# Fitting a minibinder to a hemerythrin-like protein

The starting design is an 89-residue minibinder that lays its second and fourth helices against a helical face of a hemerythrin-like domain-containing protein from Sorangium.

Target sequence: MKATQLLKGQHREAERLFDLALSTTGDVRGATDELTKHLLAHMLAEQVVLFPELLAIEPDLIGGACEEHTVTRFEIRRVVGTAPEDPSFKARLATLRELVTRHAEEEERDLLPRIEAELTEDTNERLGRQMLELFEALVAHSRRHHASSHAPLRTARAA

Starting binder sequence: GVRNIFKEAKEAVKEAKDSFDMAKGLIELLAEGRDELKEAESEEDKKEVKKQIKKIIDLMKEQGIKLDKEVLRELLGDEADDVLEDYDN

A model of the two together, with the target as the first chain:
């Protein structure tokens, strides 16, 4: 599977996970956790595997993508640190969805065509295998340790 | 008490088949370090885990693996923010 195919598929799965988290009436925390695991593993695999291969070719696109990942991680922390019963929870989750949707559209419009144009098909397929392997390892790790991972920002908090 | 994840990181570097295998193994051990911090029962144990995490980050840099500070924050969680205070991208 090419990296470009993998990334599109992960973007569609993120859309499905957002739909689930916003529509569920039962286990909102569980649905939100599956969403945030997916997003964090997706972004980390891109930054570790893909972005270094493109940095010399498209430094501005990669720099922008990294900045967008930073903003997205910040909003993930806000969502994770908000009780589902908090009146701000839905607004934070909706904001996260808009950030992710915009980022995915920009990637598919601007970055993915550069991958197809500048990298060989063999390289695209190698990057896809490596990103998937890292992505799956991160998701598996998060599931093993999930029960203890949702503490709010406790350790550096000012009074 | 404290698991020696830095020793495991040195073995991972030695056993790695290629640069991707090395990076993946070290990233997985940073994630384990986050868990070790959560499970640590004393400030002495937390301090030792943080020391080992810092050694792993230094080892990654020696191997040419450079991660953004925000990626490291994600992997390590909030309890390790002080480990990253002087980390430069």
């Amino acid at each position: 599977m090419k990296a470009t195919q993998l990334l599109k598929g992960q973007h569609r799965e993120a859309e499905r996970l957002f739909d689930l988290a916003l529509s569920t009436t039962g286990d909102v925390r569980g649905a939100t956790d599956e969403l945030t695991k997916h997003l964090l593993a997706h972004m980390l695999a891109e930054q570790v595997v893909l972005f270094p291969e493109l940095l010399a070719i498209e430094p501005d696109l990669i720099g922008g993508a990294c900045e967008e990942h930073t903003v997205t991680r910040f909003e993930i922390r806000r969502v994770v640190g908000t009780a589902p019963e908090d009146p701000s929870f839905k607004a934070r989750l909706a904001t996260l969805r808009e950030l992710v949707t915009r980022h995915a559209e920009e990637e598919e419009r601007d970055l993915l065509p550069r991958i197809e144009a500048e990298l060989t098909e063999d390289t695209n397929e190698r990057l896809g295998r490596q990103m998937l392997e890292l992505f799956e390892a991160l998701v598996a790790h998060s599931r093993r340790h999930h029960a203890s991972s949702h503490a709010p920002l406790r350790t550096a908090r000012a009074a | 008490g404290v698991r020696n994840i830095f020793k495991e990181a040195k073995e991972a570097v030695k056993e790695a088949k290629d640069s991707f295998d090395m990076a993946k193994g070290l990233i997985e051990l940073l994630a384990e370090g986050r868990d070790e911090l959560k499970e640590a029962e004393s400030e002495e144990d937390k301090k030792e885990v943080k020391k080992q995490i810092k050694k792993i980050i230094d080892l990654m840099k020696e191997q040419g693996i450079k991660l953004d500070k925000e990626v490291l924050r994600e992997l390590l969680g909030d309890e390790a923010d002080d480990v990253l205070e002087d980390y430069d991208n």

Binder helix 2 runs from F20, beside target V49 and Q130, past I27 to E32 and D35 at target H141. On helix 4, V71 and L75 cover target L44, while E70 and E74 pair with target R77 and R73, respectively. Binder D68, in a loop, hydrogen-bonds to target Q47.

All structures and binding effects here are computed estimates that only experiments could confirm.

## Helix 2 and the nonpolar patch

The first candidate makes the change I27Y, replacing an isoleucine that rests on target L44 and V48. It ranks far lower than the start. The tyrosine keeps only V48, and although binder D78 gains a salt bridge to target R77, F20 leaves target L134 and D68 loses its hydrogen bond. The large, polar-tipped ring probably fits this patch poorly.

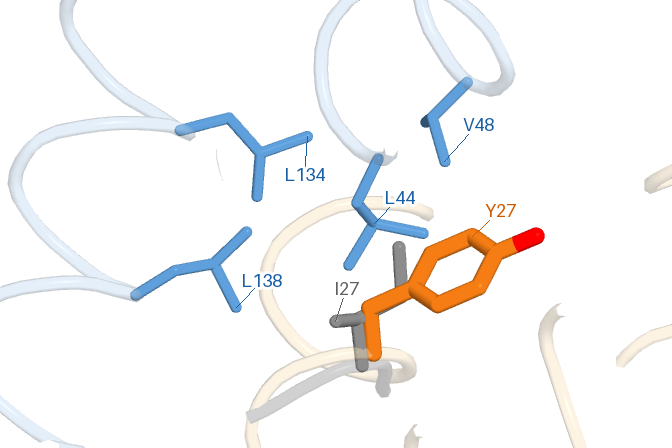
I27Y beside target L44, V48, L134 and L138, with the old side chain gray, the new one orange and target residues blue. In every panel, a dashed line is a polar contact in that particular model; the text follows the consensus of the predictions, so the two can differ.

F20N puts a small amide in place of the ring that lies against target V49, Q130, E133 and L134. The design is predicted to bind far worse. It can no longer be placed reliably on the target, which suggests that the ring helps anchor helix 2.

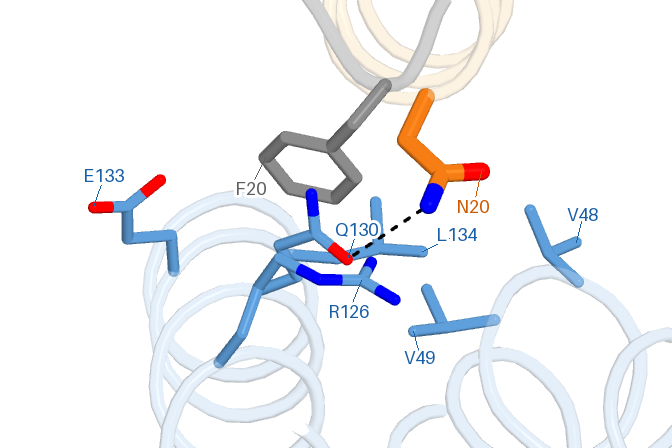
F20N with target V49, Q130, E133 and L134.

F20L offers those same four target residues a branched hydrocarbon. This is predicted to destabilize the complex greatly, and again no dependable arrangement emerges. Nonpolar character alone seems insufficient, perhaps because leucine lacks phenylalanine's flat face.

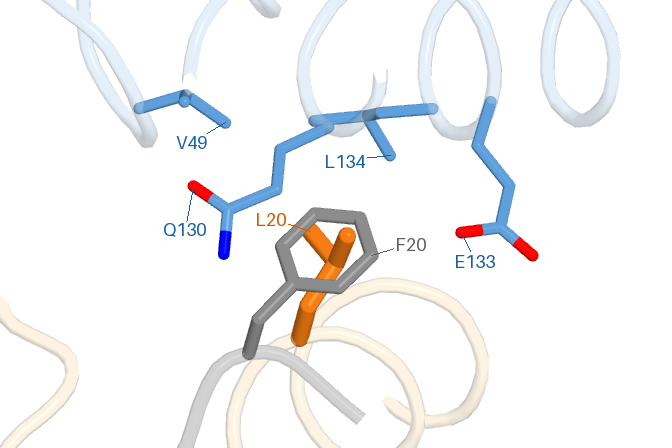
F20L among target V49, Q130, E133 and L134.

I27L moves the branch point of the side chain touching target L44 and V48. The candidate is inferior by the score. Leucine keeps V48 but trades L44 for target L134, while binder D78 pairs with target R77. Since the two residues are isomers, shape is the likely difference.

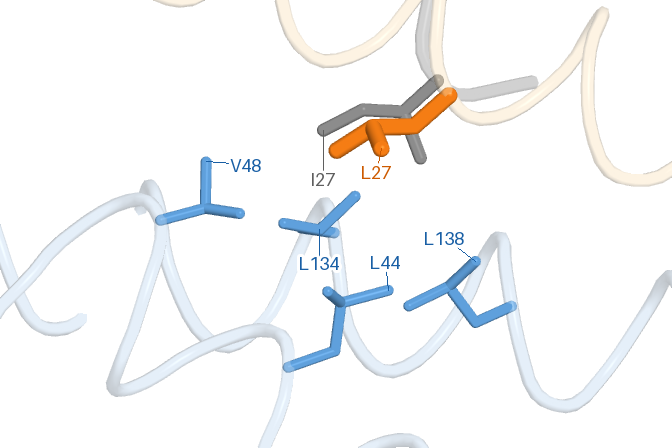
I27L near target L44, V48, L134 and L138.

A23K lengthens a helix 2 alanine that has no lasting contact with the target. Predicted to bind better, it becomes the best design so far, and K23 is carried forward. The lysine lies against target V48 and hydrogen-bonds to its backbone, using both its hydrocarbon stem and its polar tip. That apparently outweighs the contacts lost between binder I27 and target L44, and between binder D68 and target Q47.

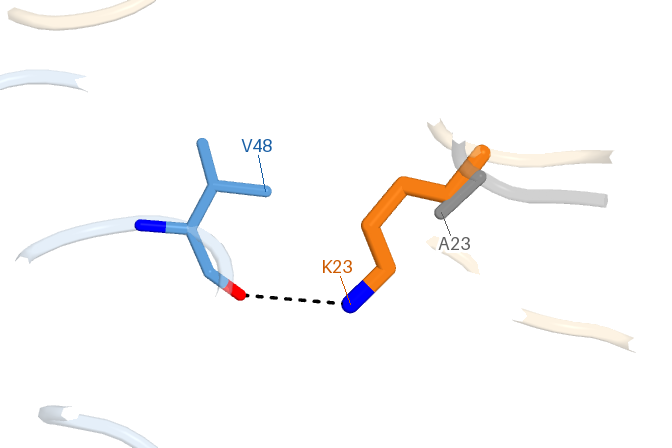
A23K next to target V48.

On this background, F20Q replaces a ring that now touches target V49, Q130 and E133. It ranks far lower. Glutamine retains only Q130, and binder E32 loses a hydrogen bond to target H141. A flexible amide probably cannot supply the ring's packing surface.

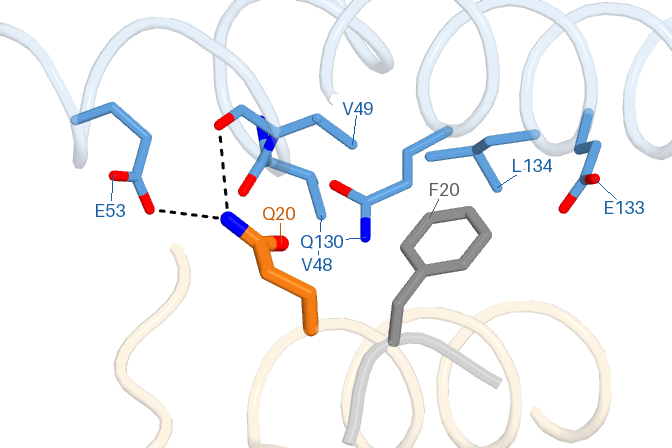
F20Q with target V49, Q130, E133 and L134.

## The margins and the polar edge of helix 4

E8D+L29F changes one residue in helix 1 and one in helix 2, neither in steady contact with the target. The pair is predicted to be damaging. Neither replacement engages the target either, so the contacts do not explain the result.

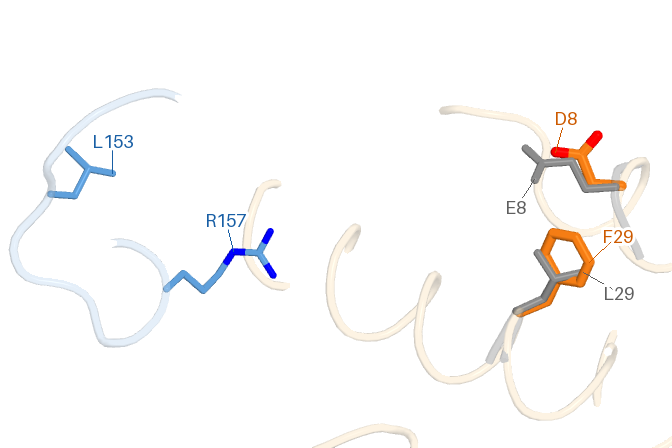
E8D+L29F, shown with target L153 and R157.

R34G+E70D removes a helix 2 arginine with no regular target partner and shortens a helix 4 glutamate that, in the best design so far, only grazes target T70. The candidate is superior by the score, and both changes join K23. Binder D70 hydrogen-bonds to target Q47 and T70 and lies against target R73 in a salt bridge. Binder D68 also regains target Q47, and E74 its salt bridge to target R73. The shorter acid plausibly suits this polar cluster, though its effect cannot be separated from that of G34, which makes no steady contact.

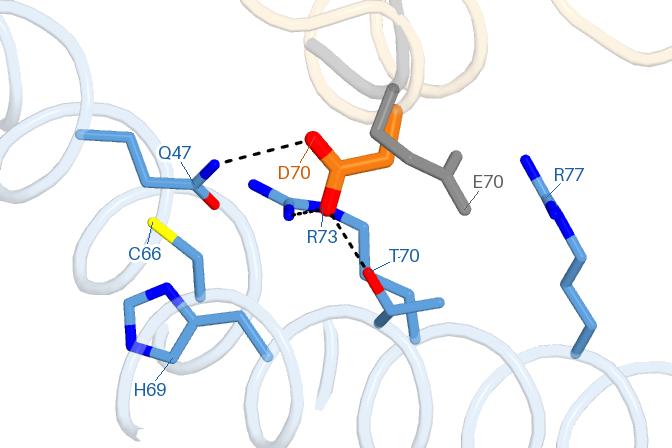
E70D among target Q47, T70, R73 and R77.

## The two ends of the helix 2 contact

F20Y adds a hydroxyl to the ring resting on target V49, Q130 and E133. The change is predicted to be tolerated, without an advantage, and is not kept. Tyrosine still covers V49 and Q130 and hydrogen-bonds to E133 and the Q130 backbone, while binder I27 loses target L134. The new bonds may merely repay that loss and the cost of stripping water from the hydroxyl.

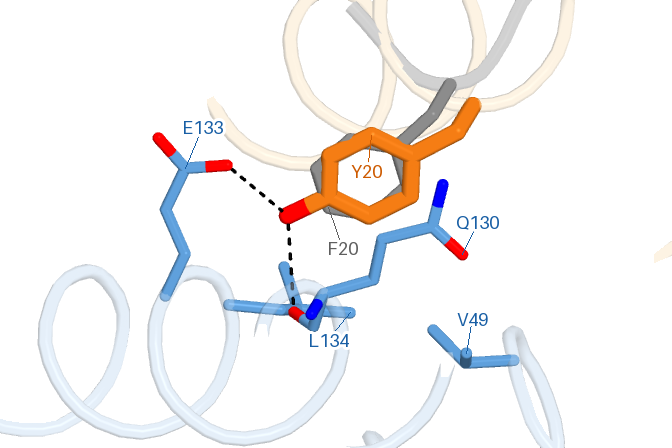
F20Y beside target V49, Q130, E133 and L134.

F20E+I27L replaces that ring with an acid and also changes the isoleucine now touching target V48 and L134. Predicted binding is far worse. Binder L27 keeps both contacts, but E20 reaches only target Q130, and E32 loses its salt bridge to target R144. Lost ring packing and a negative charge near target E133 are plausible causes, although I27L was unfavorable alone and may contribute.

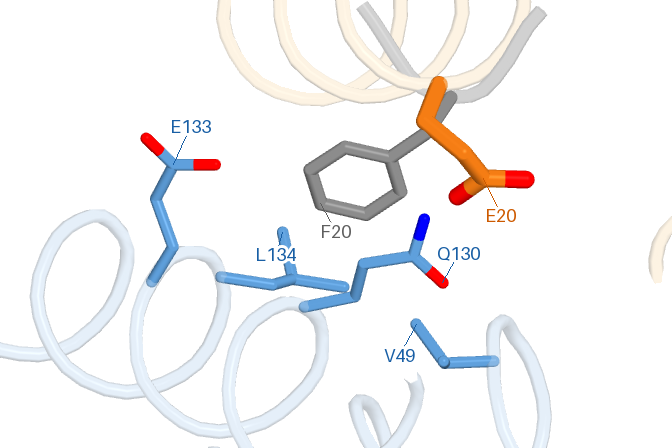
F20E with target V49, Q130, E133 and L134.

Farther along the helix, E32Q neutralizes a glutamate that leans on and hydrogen-bonds to target H141 and pairs with target R144. The ranking hardly moves, and E32 stays. Glutamine merely brushes H141, so the lost interactions seem to be worth little overall, as is common where water competes for polar groups.

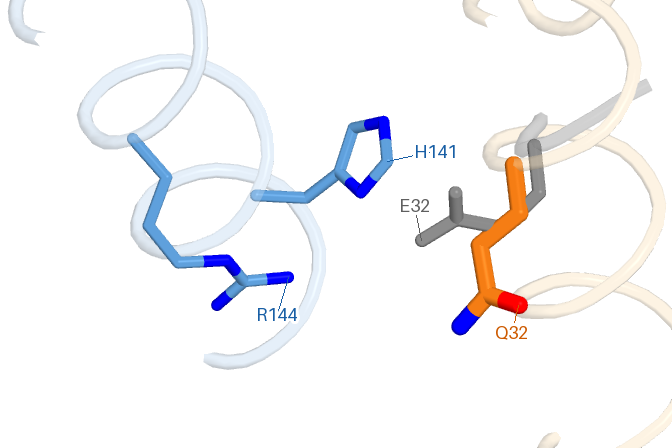
E32Q near target H141 and R144.

F20D+K38R puts a short acid where the ring meets target V49, Q130 and E133, and exchanges a helix 2 lysine that has no steady partner. This candidate ranks lower. Aspartate touches and hydrogen-bonds to Q130 alone, R38 finds no lasting contact, and binder E32 parts from target R144. The missing ring is the likelier cause, but neither change is tested alone.

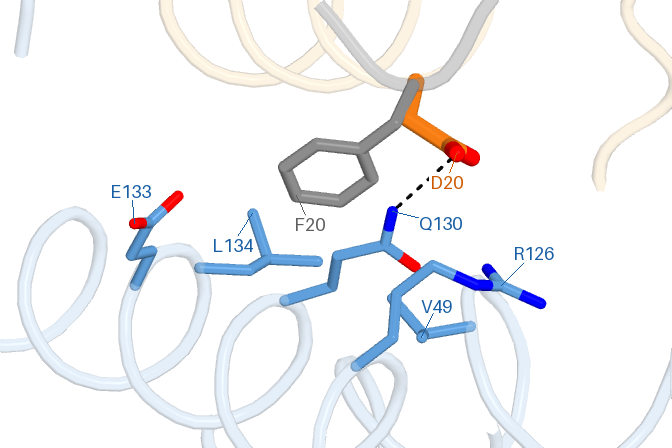
F20D among target V49, R126, Q130, E133 and L134.

## Packing around target L44 and V49

V71L+E74G alters two helix 4 residues: the valine against target L44 and Q47, and the glutamate that lies across target L40, L44 and R73, forming a salt bridge with the last. Together they are predicted to destabilize the complex severely. Leucine keeps the valine's partners, but glycine scarcely reaches target R73, and the binder shifts. Its K23 loses the bond to target V48, and its D68 and D70 lose theirs to target Q47. New helix 2 contacts with target L44, L134 and H145 do not compensate. Either the missing glutamate or the bulkier leucine could drive the shift.

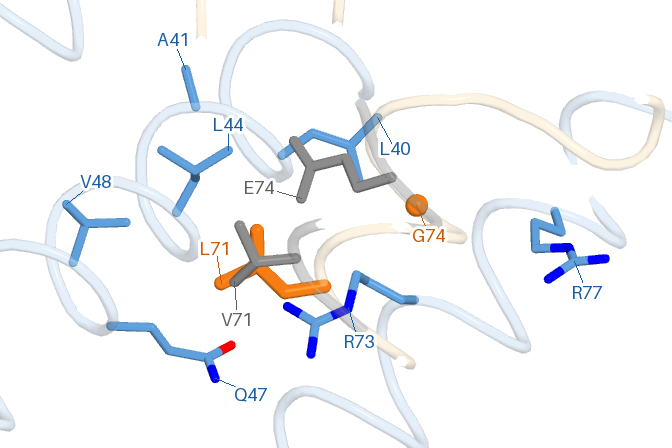
V71L+E74G with target L40, L44, Q47 and R73.

F20W+E74D enlarges the ring at target V49, Q130 and E133 while shortening the acid that spans target L40, L44 and R73. It ranks about level with the best design so far and is not adopted. Tryptophan covers target V49, Q130 and L134 and hydrogen-bonds to E133; aspartate keeps the salt bridge but gives up both leucines. Binder I27, E32 and D70 also lose links to target L134, R144 and T70, respectively. Retaining a ring and a charge may suffice, or a gain at one site may hide a loss at the other.

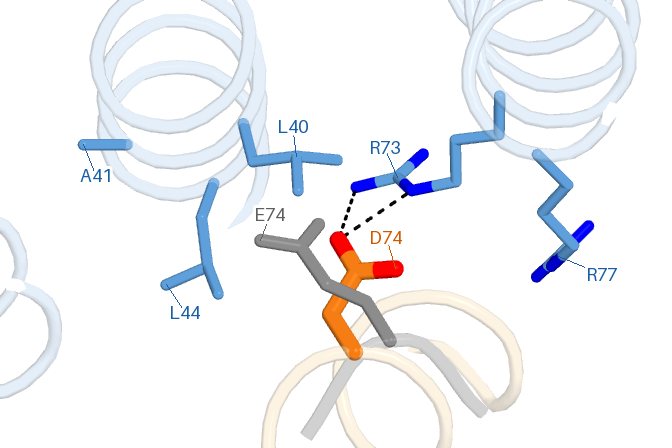
E74D beside target L40, A41, L44, R73 and R77.

F20H presents a smaller, more polar ring to target V49, Q130 and E133. Predicted binding is essentially unchanged, so F20 remains. Histidine rests on Q130 and hydrogen-bonds to E133, while binder K23 loses its bond to the target V48 backbone. Given how poorly leucine and the amides fare, a flat aromatic shape appears to matter more here than hydrophobicity.

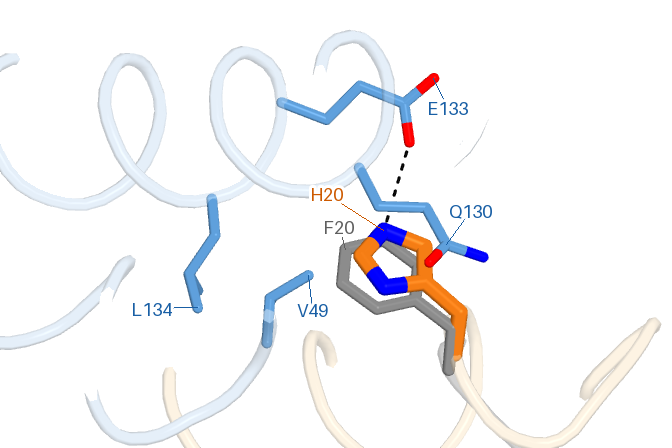
F20H with target V49, Q130, E133 and L134.

L75A trims the helix 4 leucine that sits against target L44. The change is predicted to be highly damaging. Alanine no longer holds a target contact, and binder D70 loses its bond to target Q47, although F20 gains target L134. The leucine pair probably shields nonpolar surface from water and helps seat helix 4.

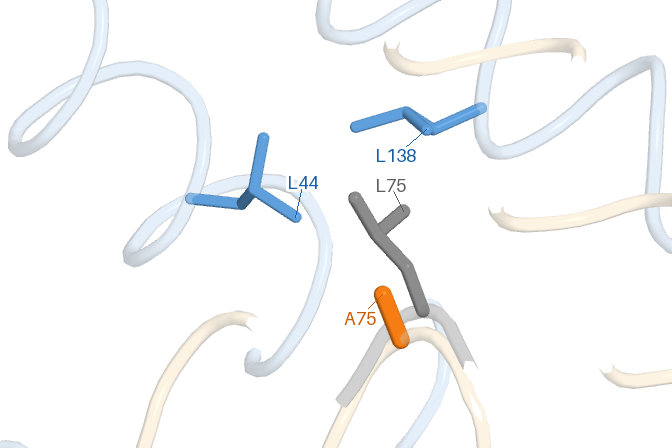
L75A near target L44 and L138.

## The middle of helix 2 and the loop

E28P+L67I changes a helix 2 glutamate that skims target A137 and a loop leucine that just reaches target V48. The candidate is inferior by the score. Proline grazes target A137 and H141, and isoleucine has no steady partner. Binder K23 loses target V48 and D68 loses target Q47, despite new links from K24, E32 and V71 to target E133, H145 and V48, respectively. Proline lacks the backbone hydrogen that a helix uses for bonding and may distort helix 2, but the loop change could also contribute.

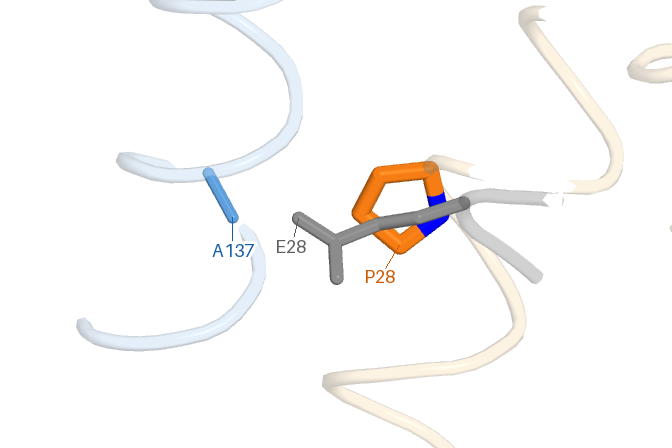
E28P beside target A137.

## The whole interface

The best design overall is A23K+R34G+E70D. It is predicted to bind better than the start, and its interface is modelled with confidence.

Final binder sequence: GVRNIFKEAKEAVKEAKDSFDMKKGLIELLAEGGDELKEAESEEDKKEVKKQIKKIIDLMKEQGIKLDKDVLRELLGDEADDVLEDYDN

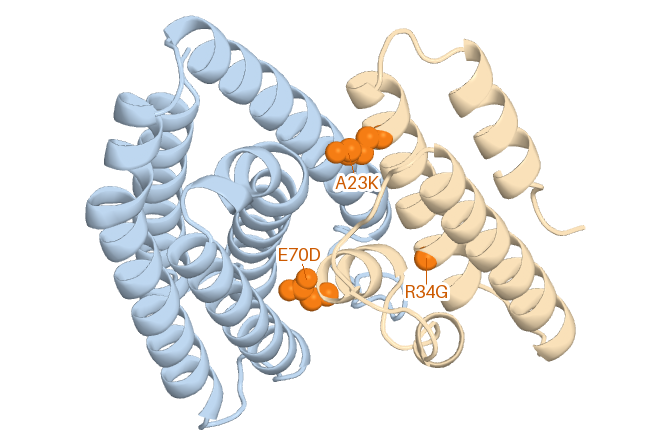
The final complex, with the target pale blue, the binder pale orange and side chains that differ from the start as orange spheres.

On binder helix 2, the predictions favor an aromatic ring at position 20, by target Q130 and E133. Phenylalanine, tyrosine and histidine serve about equally, and tryptophan is tolerated alongside E74D. Isoleucine is preferred to leucine or tyrosine at 27, and lysine to alanine at 23, both against target V48. The charge at 32 appears dispensable.

On helix 4, the predictions favor nonpolar cover for target L44, from leucine at 75 with valine at 71 beside it. Acids border this patch: aspartates at loop position 68 and at 70 (the latter tested only with R34G) engage target Q47, and those at 70 and 74 pair with target R73.

The computed results argue against losing the ring at binder position 20, reshaping 27 or trimming 75 to alanine. Less directly, because they come in pairs, they also discourage V71L+E74G, E8D+L29F and the mid-helix proline of E28P+L67I.